# Side-chain swaps in a nanobody against ribosome-binding factor A

A site made mostly of loops, with aromatic rings lying among charged side chains and backbone amides, poses a mixed problem: a binder must cover nonpolar surface without leaving polar groups stranded. Here the site belongs to ribosome-binding factor A from Candidatus Tectomicrobia, and the binder is a nanobody. All structures and binding effects below are model predictions, not experimental findings.

Target: MTSYRPARVGELIQAELAQLLLKELKDPRLELTTISHVEVAPDFHHARVYISRMGSAEDQENALAGFQRATGFIRGRLGKRLKLRYVPKLEFVIDTGIAYGVRISSILNELVPQEQDDDPET

Starting nanobody: EVQLVESGGGLVQAGGSLRLSCVASGITISDDILAWYRQPPGNERDWVATIADDETYYADSVKGRFTVSRDNAKNTLYLQMNSLEPEDTATYYCWDFDNNIWGQGTLVTVSS

Folding the sequences together gives this model.
Amino acid sequence: MTSYRPARVGELIQAELAQLLLKELKDPRLELTTISHVEVAPDFHHARVYISRMGSAEDQENALAGFQRATGFIRGRLGKRLKLRYVPKLEFVIDTGIAYGVRISSILNELVPQEQDDDPET
Amino acid sequence: EVQLVESGGGLVQAGGSLRLSCVASGITISDDILAWYRQPPGNERDWVATIADDETYYADSVKGRFTVSRDNAKNTLYLQMNSLEPEDTATYYCWDFDNNIWGQGTLVTVSS
Repeated sequence: MTSYRPARVGELIQAELAQLLLKELKDPRLELTTISHVEVAPDFHHARVYISRMGSAEDQENALAGFQRATGFIRGRLGKRLKLRYVPKLEFVIDTGIAYGVRISSILNELVPQEQDDDPET
Repeated sequence: EVQLVESGGGLVQAGGSLRLSCVASGITISDDILAWYRQPPGNERDWVATIADDETYYADSVKGRFTVSRDNAKNTLYLQMNSLEPEDTATYYCWDFDNNIWGQGTLVTVSS
């Protein structure tokens, strides 16, 4: 009997989604997108897929729409490739944590420590 | 042949307790990811609790009142429900993620 941990299911989905994005998803709205990570909910019925997309707010909205349109195809392919009897429902969101993290560490005034207000000047 | 059967539901007054059982036959569930869901009358099925390996997870609405556990020797999943409220009234289902199998449900009615 094989047991799954929540993080392992998320890692498997992330890896397969990245392959599908490269090889099978041809929607132009998905250009310049990457899969940052996948978080499987404790209900094992839902997963949040964090995507990174360089560009305007409109580009990000179009990318989300493209993924949303493809969700049925994506779940079907994940089921076959991962041999899962149930594939969690996918919610696609833009990964804003990377953007905020970079901004915080870049220092608004260039002179703050990393554990609080940090300052890069020094 | 392969099935999950819930039992232990019934009518209980607010503040009371019930223990639900989900017995598996035709499969062994000892290593599976298992969950409880509930469907209030006229509503969608809502997640209640999950047990995966030695870890347990709970919906905010039941945290501290409900406890999920399993007895591998009896091939059985349990849900201990304490401090029941009328809002807990629902048909309770067990779900085996690994096999994607649902039980038929057991009705819990909590009266005020």

Numbering runs sequentially along each chain, not by an antibody scheme. Every swap is in the nanobody, and each round is compared with the running best, initially the starting design.

## Round 1: aspartate 31 to asparagine, tyrosine 57 to glutamine

Asp31 in CDR1 grazes target Thr2 and Ser3, while Tyr57 in CDR2 rests against target Pro6 and Pro42. In this variant, the predicted interaction is greatly weakened. No reliable pose emerges, perhaps because glutamine lacks the aromatic face that suits prolines.

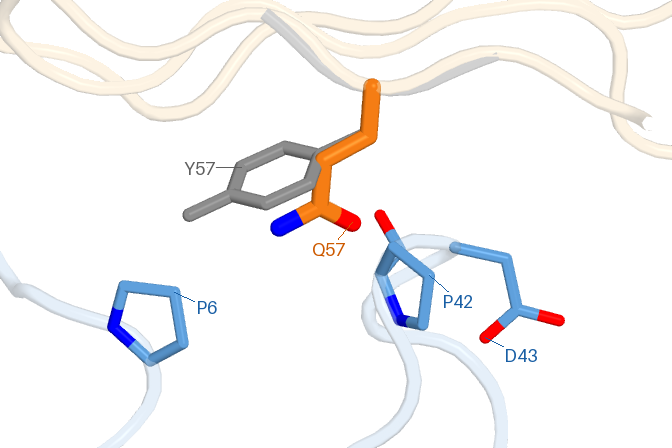
Tyrosine 57 to glutamine, overlaid on the earlier pose near target Pro6 and Pro42, with the old side chain gray, the new one orange and target residues blue. These views use one predicted model apiece and draw its polar contacts as dashes; a bond that most other predictions lack is treated as absent in the text.

## Round 2: threonine 50 to valine, asparagine 100 to serine

Thr50 in CDR2 hydrogen-bonds to the target's Pro42 backbone and touches Phe44. Asn100 in CDR3 hydrogen-bonds to the target's Arg85 backbone and lies against Arg85 and Tyr86. The variant shows far poorer predicted binding and cannot be placed confidently. Valine has no hydroxyl and serine is shorter, so both bonds may be lost.

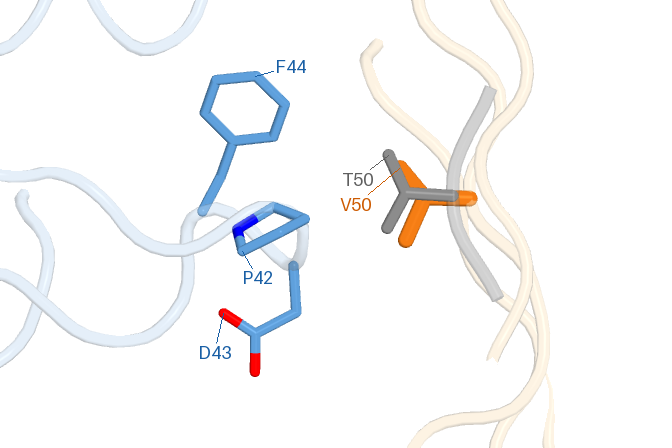
Threonine 50 to valine, beside target Pro42, Asp43 and Phe44.

## Round 3: isoleucine 33 to glutamate, asparagine 99 to leucine

Ile33 in CDR1 contacts target Tyr4 and Phe44, and Asn99 in CDR3 only brushes target Arg85. With these swaps, the modelled binder appears to bind much less tightly. Its pose is uncertain; burying a carboxylate between rings could be costly.

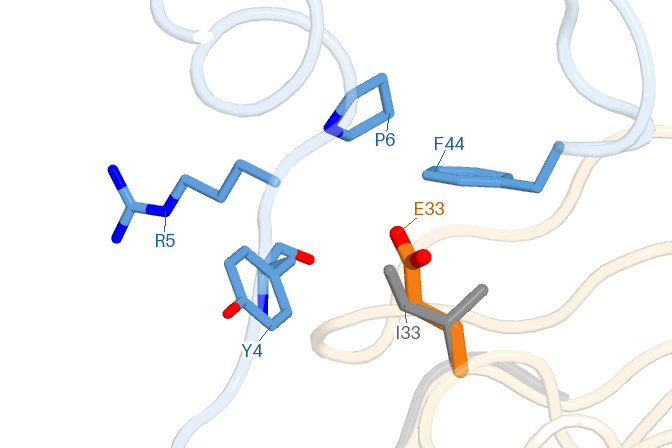
Isoleucine 33 to glutamate, overlaid near target Tyr4 and Phe44.

## Round 4: isoleucine 33 to arginine, tyrosine 57 to proline

Ile33 meets the target's Tyr4 and Phe44 rings, and Tyr57 its Pro6 and Pro42. Under these swaps, predicted binding is far worse, with no dependable pose. Arginine may be too long here, and proline may distort CDR2.

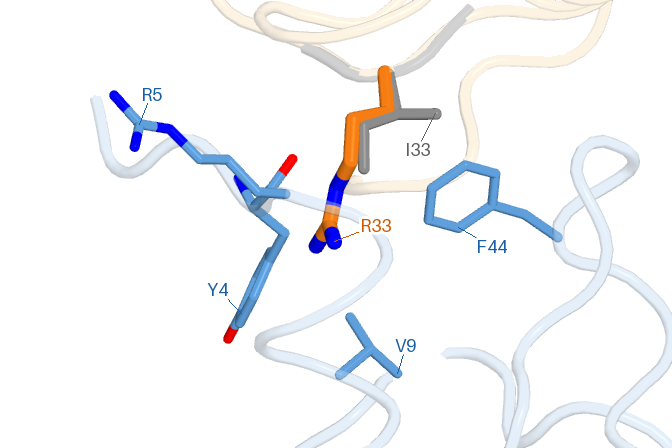
Isoleucine 33 to arginine, overlaid near target Tyr4, Arg5 and Phe44.

## Round 5: aspartate 31 to serine, asparagine 100 to serine

Asp31 lightly touches the target's N-terminus, while Asn100 bonds to its Arg85 backbone. The likely effect is that binding gets much weaker. The pose is unresolved, and the swap shared with round 2 casts suspicion on Ser100.

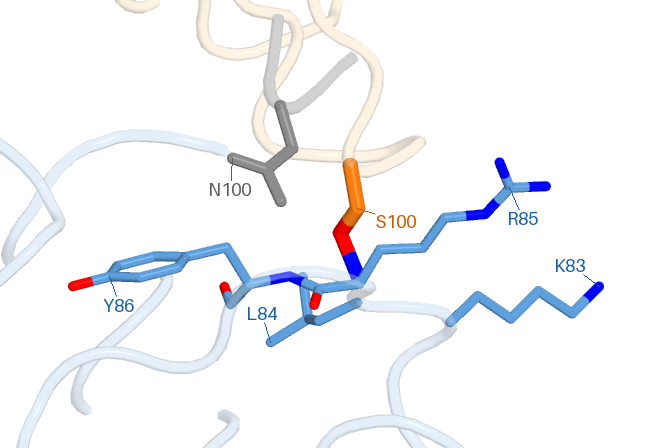
Asparagine 100 to serine, beside target Arg85 and Tyr86.

## Round 6: aspartate 31 to threonine, tryptophan 95 to aspartate

Asp31 is peripheral, whereas Trp95 in CDR3 lies against target Phe44, His45 and Tyr86. The modelled interaction is severely weakened, leaving no credible pose. Replacing a broad ring with a small charged group plausibly hollows out this aromatic cluster.

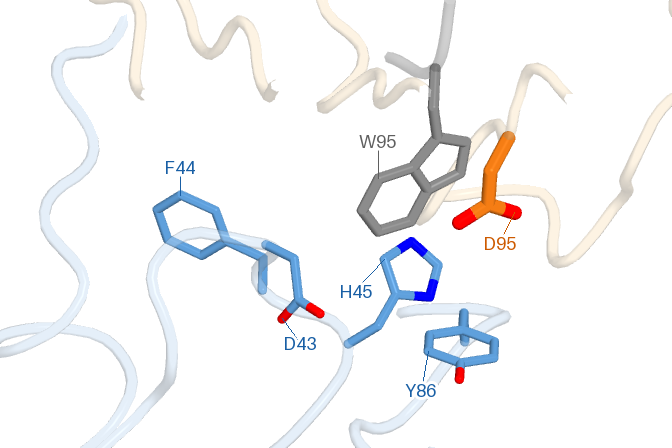
Tryptophan 95 to aspartate, beside target Phe44, His45 and Tyr86.

## Round 7: threonine 28 to phenylalanine, phenylalanine 97 to methionine

Thr28 in CDR1 has no consistent target contact, and Phe97 in CDR3 leans on target Phe44. The variant shows far poorer computed binding and no settled pose. Flexible methionine may substitute badly for a flat ring.

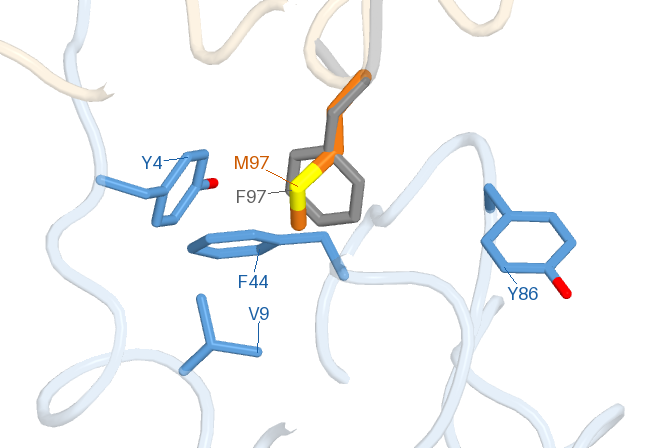
Phenylalanine 97 to methionine, overlaid near target Phe44 and Tyr86.

## Round 8: isoleucine 33 to tyrosine, phenylalanine 97 to tryptophan

Ile33 and Phe97 both touch target Phe44, and Ile33 also meets Tyr4. With both enlarged, the binder is predicted to bind much less tightly. No trustworthy pose results; the two rings together may crowd the space around Phe44.

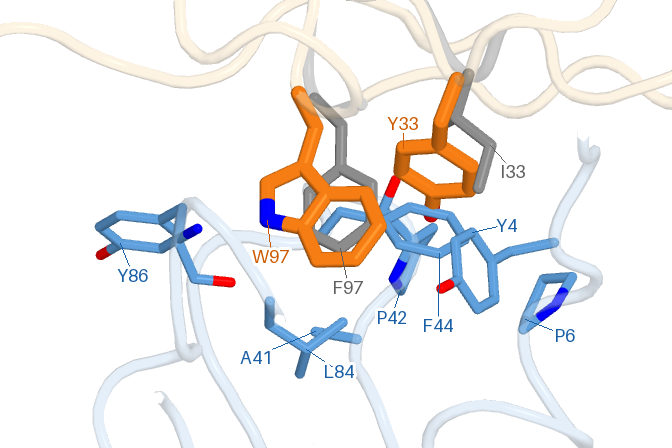
Isoleucine 33 to tyrosine and phenylalanine 97 to tryptophan, overlaid near target Tyr4, Phe44 and Tyr86.

## Round 9: aspartate 31 to glutamate, phenylalanine 97 to methionine

Asp31 skims target Thr2 and Ser3, while Phe97 contacts target Phe44. Under these swaps, modelled binding is far worse and the placement doubtful. As in round 7, losing the ring at 97 is a possible cause.

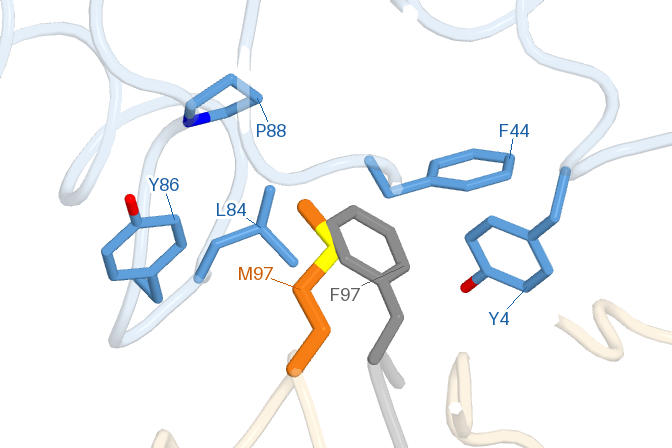
Phenylalanine 97 to methionine, beside target Tyr4, Phe44 and Tyr86.

## Round 10: isoleucine 33 to valine, tyrosine 57 to tryptophan

Ile33 sits against target Tyr4 and Phe44, and Tyr57 against Pro6 and Pro42. The predicted effect is that binding gets stronger, and both swaps enter the running best. Val33 keeps Phe44 and trades Tyr4 for Arg5, while Trp57 keeps the prolines and reaches Ser3. The wider ring may cover more surface, though neither swap is tested alone.

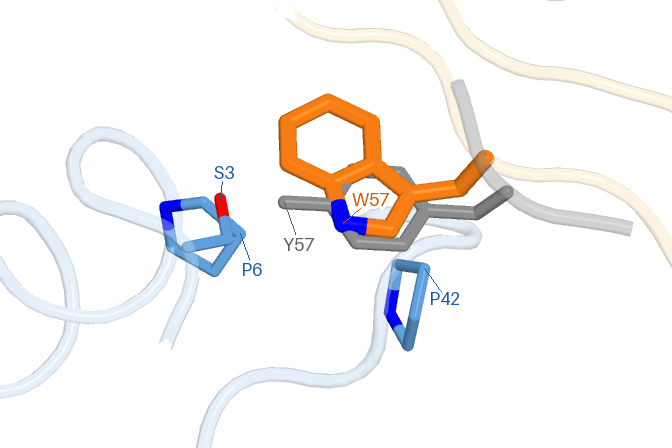
Tyrosine 57 to tryptophan, beside target Ser3, Pro6 and Pro42.

## Round 11: valine 33 to proline, asparagine 99 to aspartate

Val33 contacts target Arg5 and Phe44, and Asn99 grazes target Arg85. The predicted interaction is weakened, so the running best stands. Pro33 meets Tyr4 and Phe44, and Asp99 forms a salt bridge with Arg85. However, binder Asp31 and Asn100 lose their hydrogen bonds to target Arg5 and Arg85, and Phe97 shifts from Tyr86 to Leu84. The salt bridge apparently does not repay these losses.

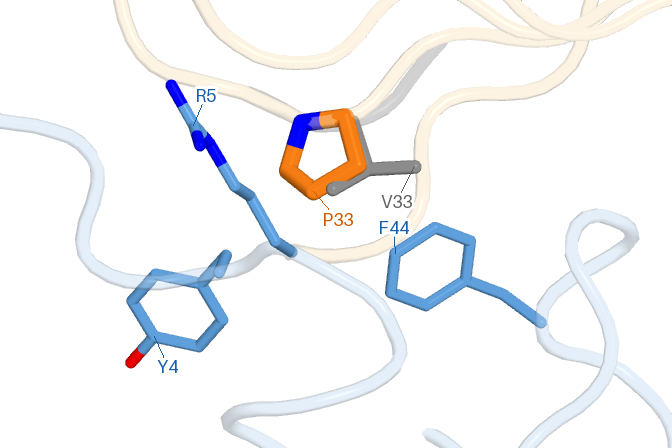
Valine 33 to proline, beside target Tyr4, Arg5 and Phe44.

## Round 12: aspartate 53 to asparagine, asparagine 100 to serine

Asp53 in CDR2 touches target Tyr4 and forms a salt bridge with Arg5; Asn100 bonds to the target's Arg85 backbone. The variant shows far poorer predicted binding, without a reliable pose. Neutralizing Asp53 and shortening Asn100 may loosen both ends of the site.

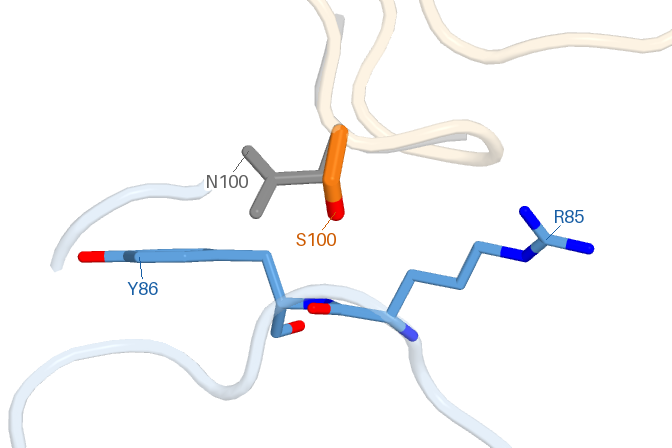
Asparagine 100 to serine, overlaid near target Arg85 and Tyr86.

## Round 13: aspartate 31 to asparagine, glutamate 55 to lysine

Asp31 makes a backbone hydrogen bond with target Arg5, and Glu55 in CDR2 hydrogen-bonds to target Ser3. With these swaps, the modelled binder appears to bind far less tightly and has no clear pose. Lysine could be repelled by nearby Arg5.

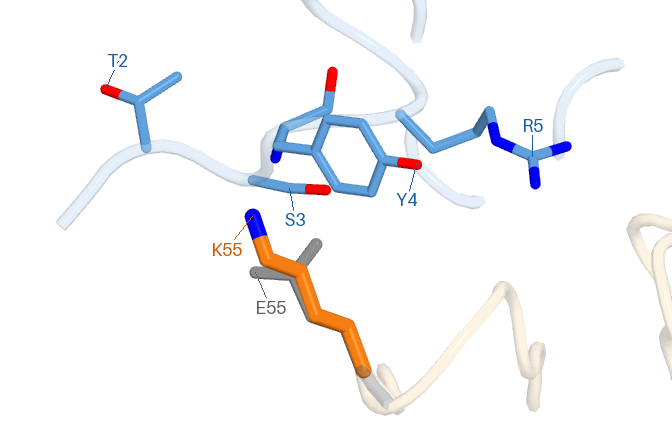
Glutamate 55 to lysine, overlaid near target Ser3 and Arg5.

## Round 14: valine 33 to alanine, phenylalanine 97 to serine

Val33 touches target Arg5 and Phe44, and Phe97 touches Phe44 and Tyr86. Under these swaps, computed binding is far worse. The pose is indeterminate, possibly because shrinking both side chains leaves Phe44 poorly covered.

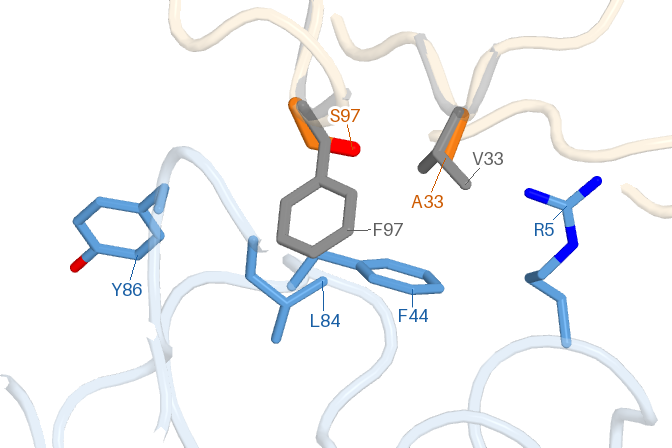
Valine 33 to alanine and phenylalanine 97 to serine, overlaid near target Arg5, Phe44 and Tyr86.

## Round 15: alanine 52 to valine, phenylalanine 97 to tryptophan

Ala52 in CDR2 rests on target Arg5, and Phe97 on Phe44 and Tyr86. The expected effect is that binding gets stronger, and both swaps join the running best. Trp97 spans target Tyr4, Val9, Phe44, Leu84 and Tyr86 and hydrogen-bonds to the Tyr86 backbone, while Val52 makes only glancing contact. Binder Asp53 gains a hydrogen bond to target Ser3, and Asp31 loses its bond to Arg5.

The indole's breadth and NH donor offer a plausible, unisolated explanation. The contrast with round 8 suggests that Trp97 needs a compact neighbor at 33.

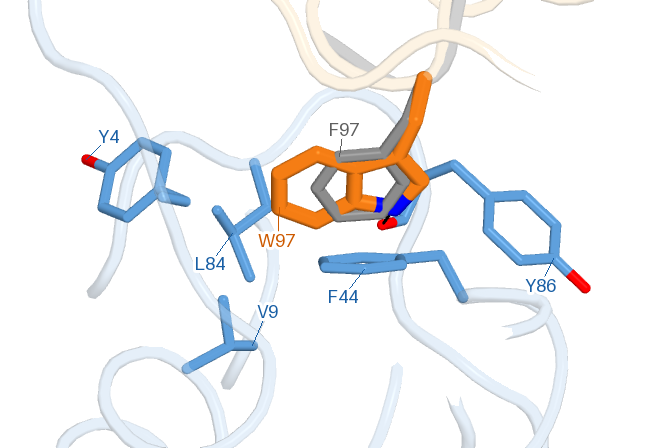
Phenylalanine 97 to tryptophan, among target Tyr4, Val9, Phe44, Leu84 and Tyr86.

## Round 16: aspartate 31 to threonine, valine 33 to threonine

Asp31 now just brushes target Thr2 and Ser3, while Val33 contacts Tyr4 and Phe44. The predicted interaction is strengthened, and both swaps are kept. Thr31 makes a backbone hydrogen bond with Ser3, and binder Val52 settles against that residue. Thr33 retains Phe44 and hydrogen-bonds to the Tyr4 backbone, suggesting that a hydroxyl on a valine-sized frame suits this spot. Thr31's presence here also points to Asp95 as the likelier problem in round 6.

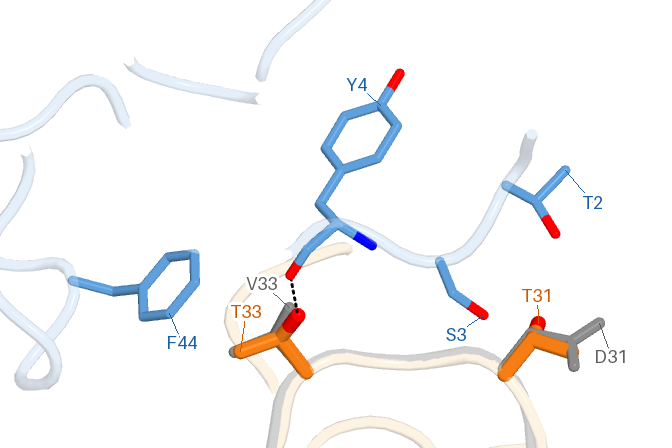
Aspartate 31 to threonine and valine 33 to threonine, with the old binder overlaid on the new pose near target Ser3, Tyr4 and Phe44.

## The resulting design

The best design overall carries Thr31, Thr33, Val52, Trp57 and Trp97. It is predicted to bind far better than the start, with a confidently modelled interface.

Final nanobody: EVQLVESGGGLVQAGGSLRLSCVASGITISTDTLAWYRQPPGNERDWVATIVDDETWYADSVKGRFTVSRDNAKNTLYLQMNSLEPEDTATYYCWDWDNNIWGQGTLVTVSS

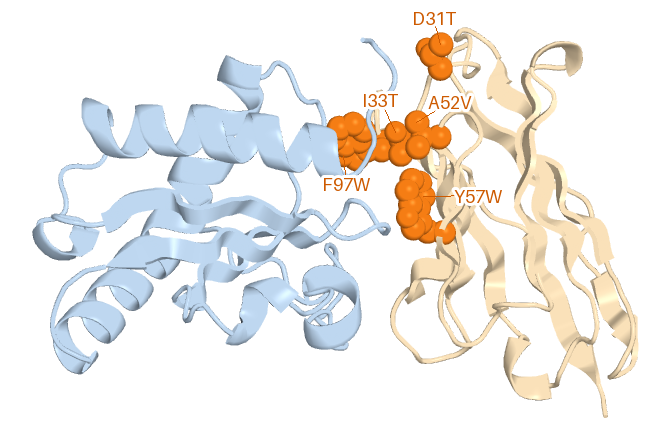
The final complex, with the target pale blue, the binder pale orange and side chains differing from the start as orange spheres.

## What the target wants

The predictions favor broad aromatic side chains: binder Trp95 and Trp97 around target Phe44 and Tyr86, and Trp57 over Pro6 and Pro42. Framework Tyr37, Trp47 and Trp102, never varied, cover the target's Pro42 to His45 loop.

They also favor polar groups that reach the target's backbone, with Thr33 at Tyr4, Thr50 at Pro42 and Asn100 at Arg85, and acidic Asp53 and Glu55 beside target Arg5. Position 33 seems best kept compact and branched.

Changes to avoid, on these predictions, are ring loss at 57, 95 or 97, charge, extra bulk or proline at 33, valine at 50, serine at 100, and loss of the acids at 53 and 55. Because all swaps come in pairs, each single-position preference remains an inference.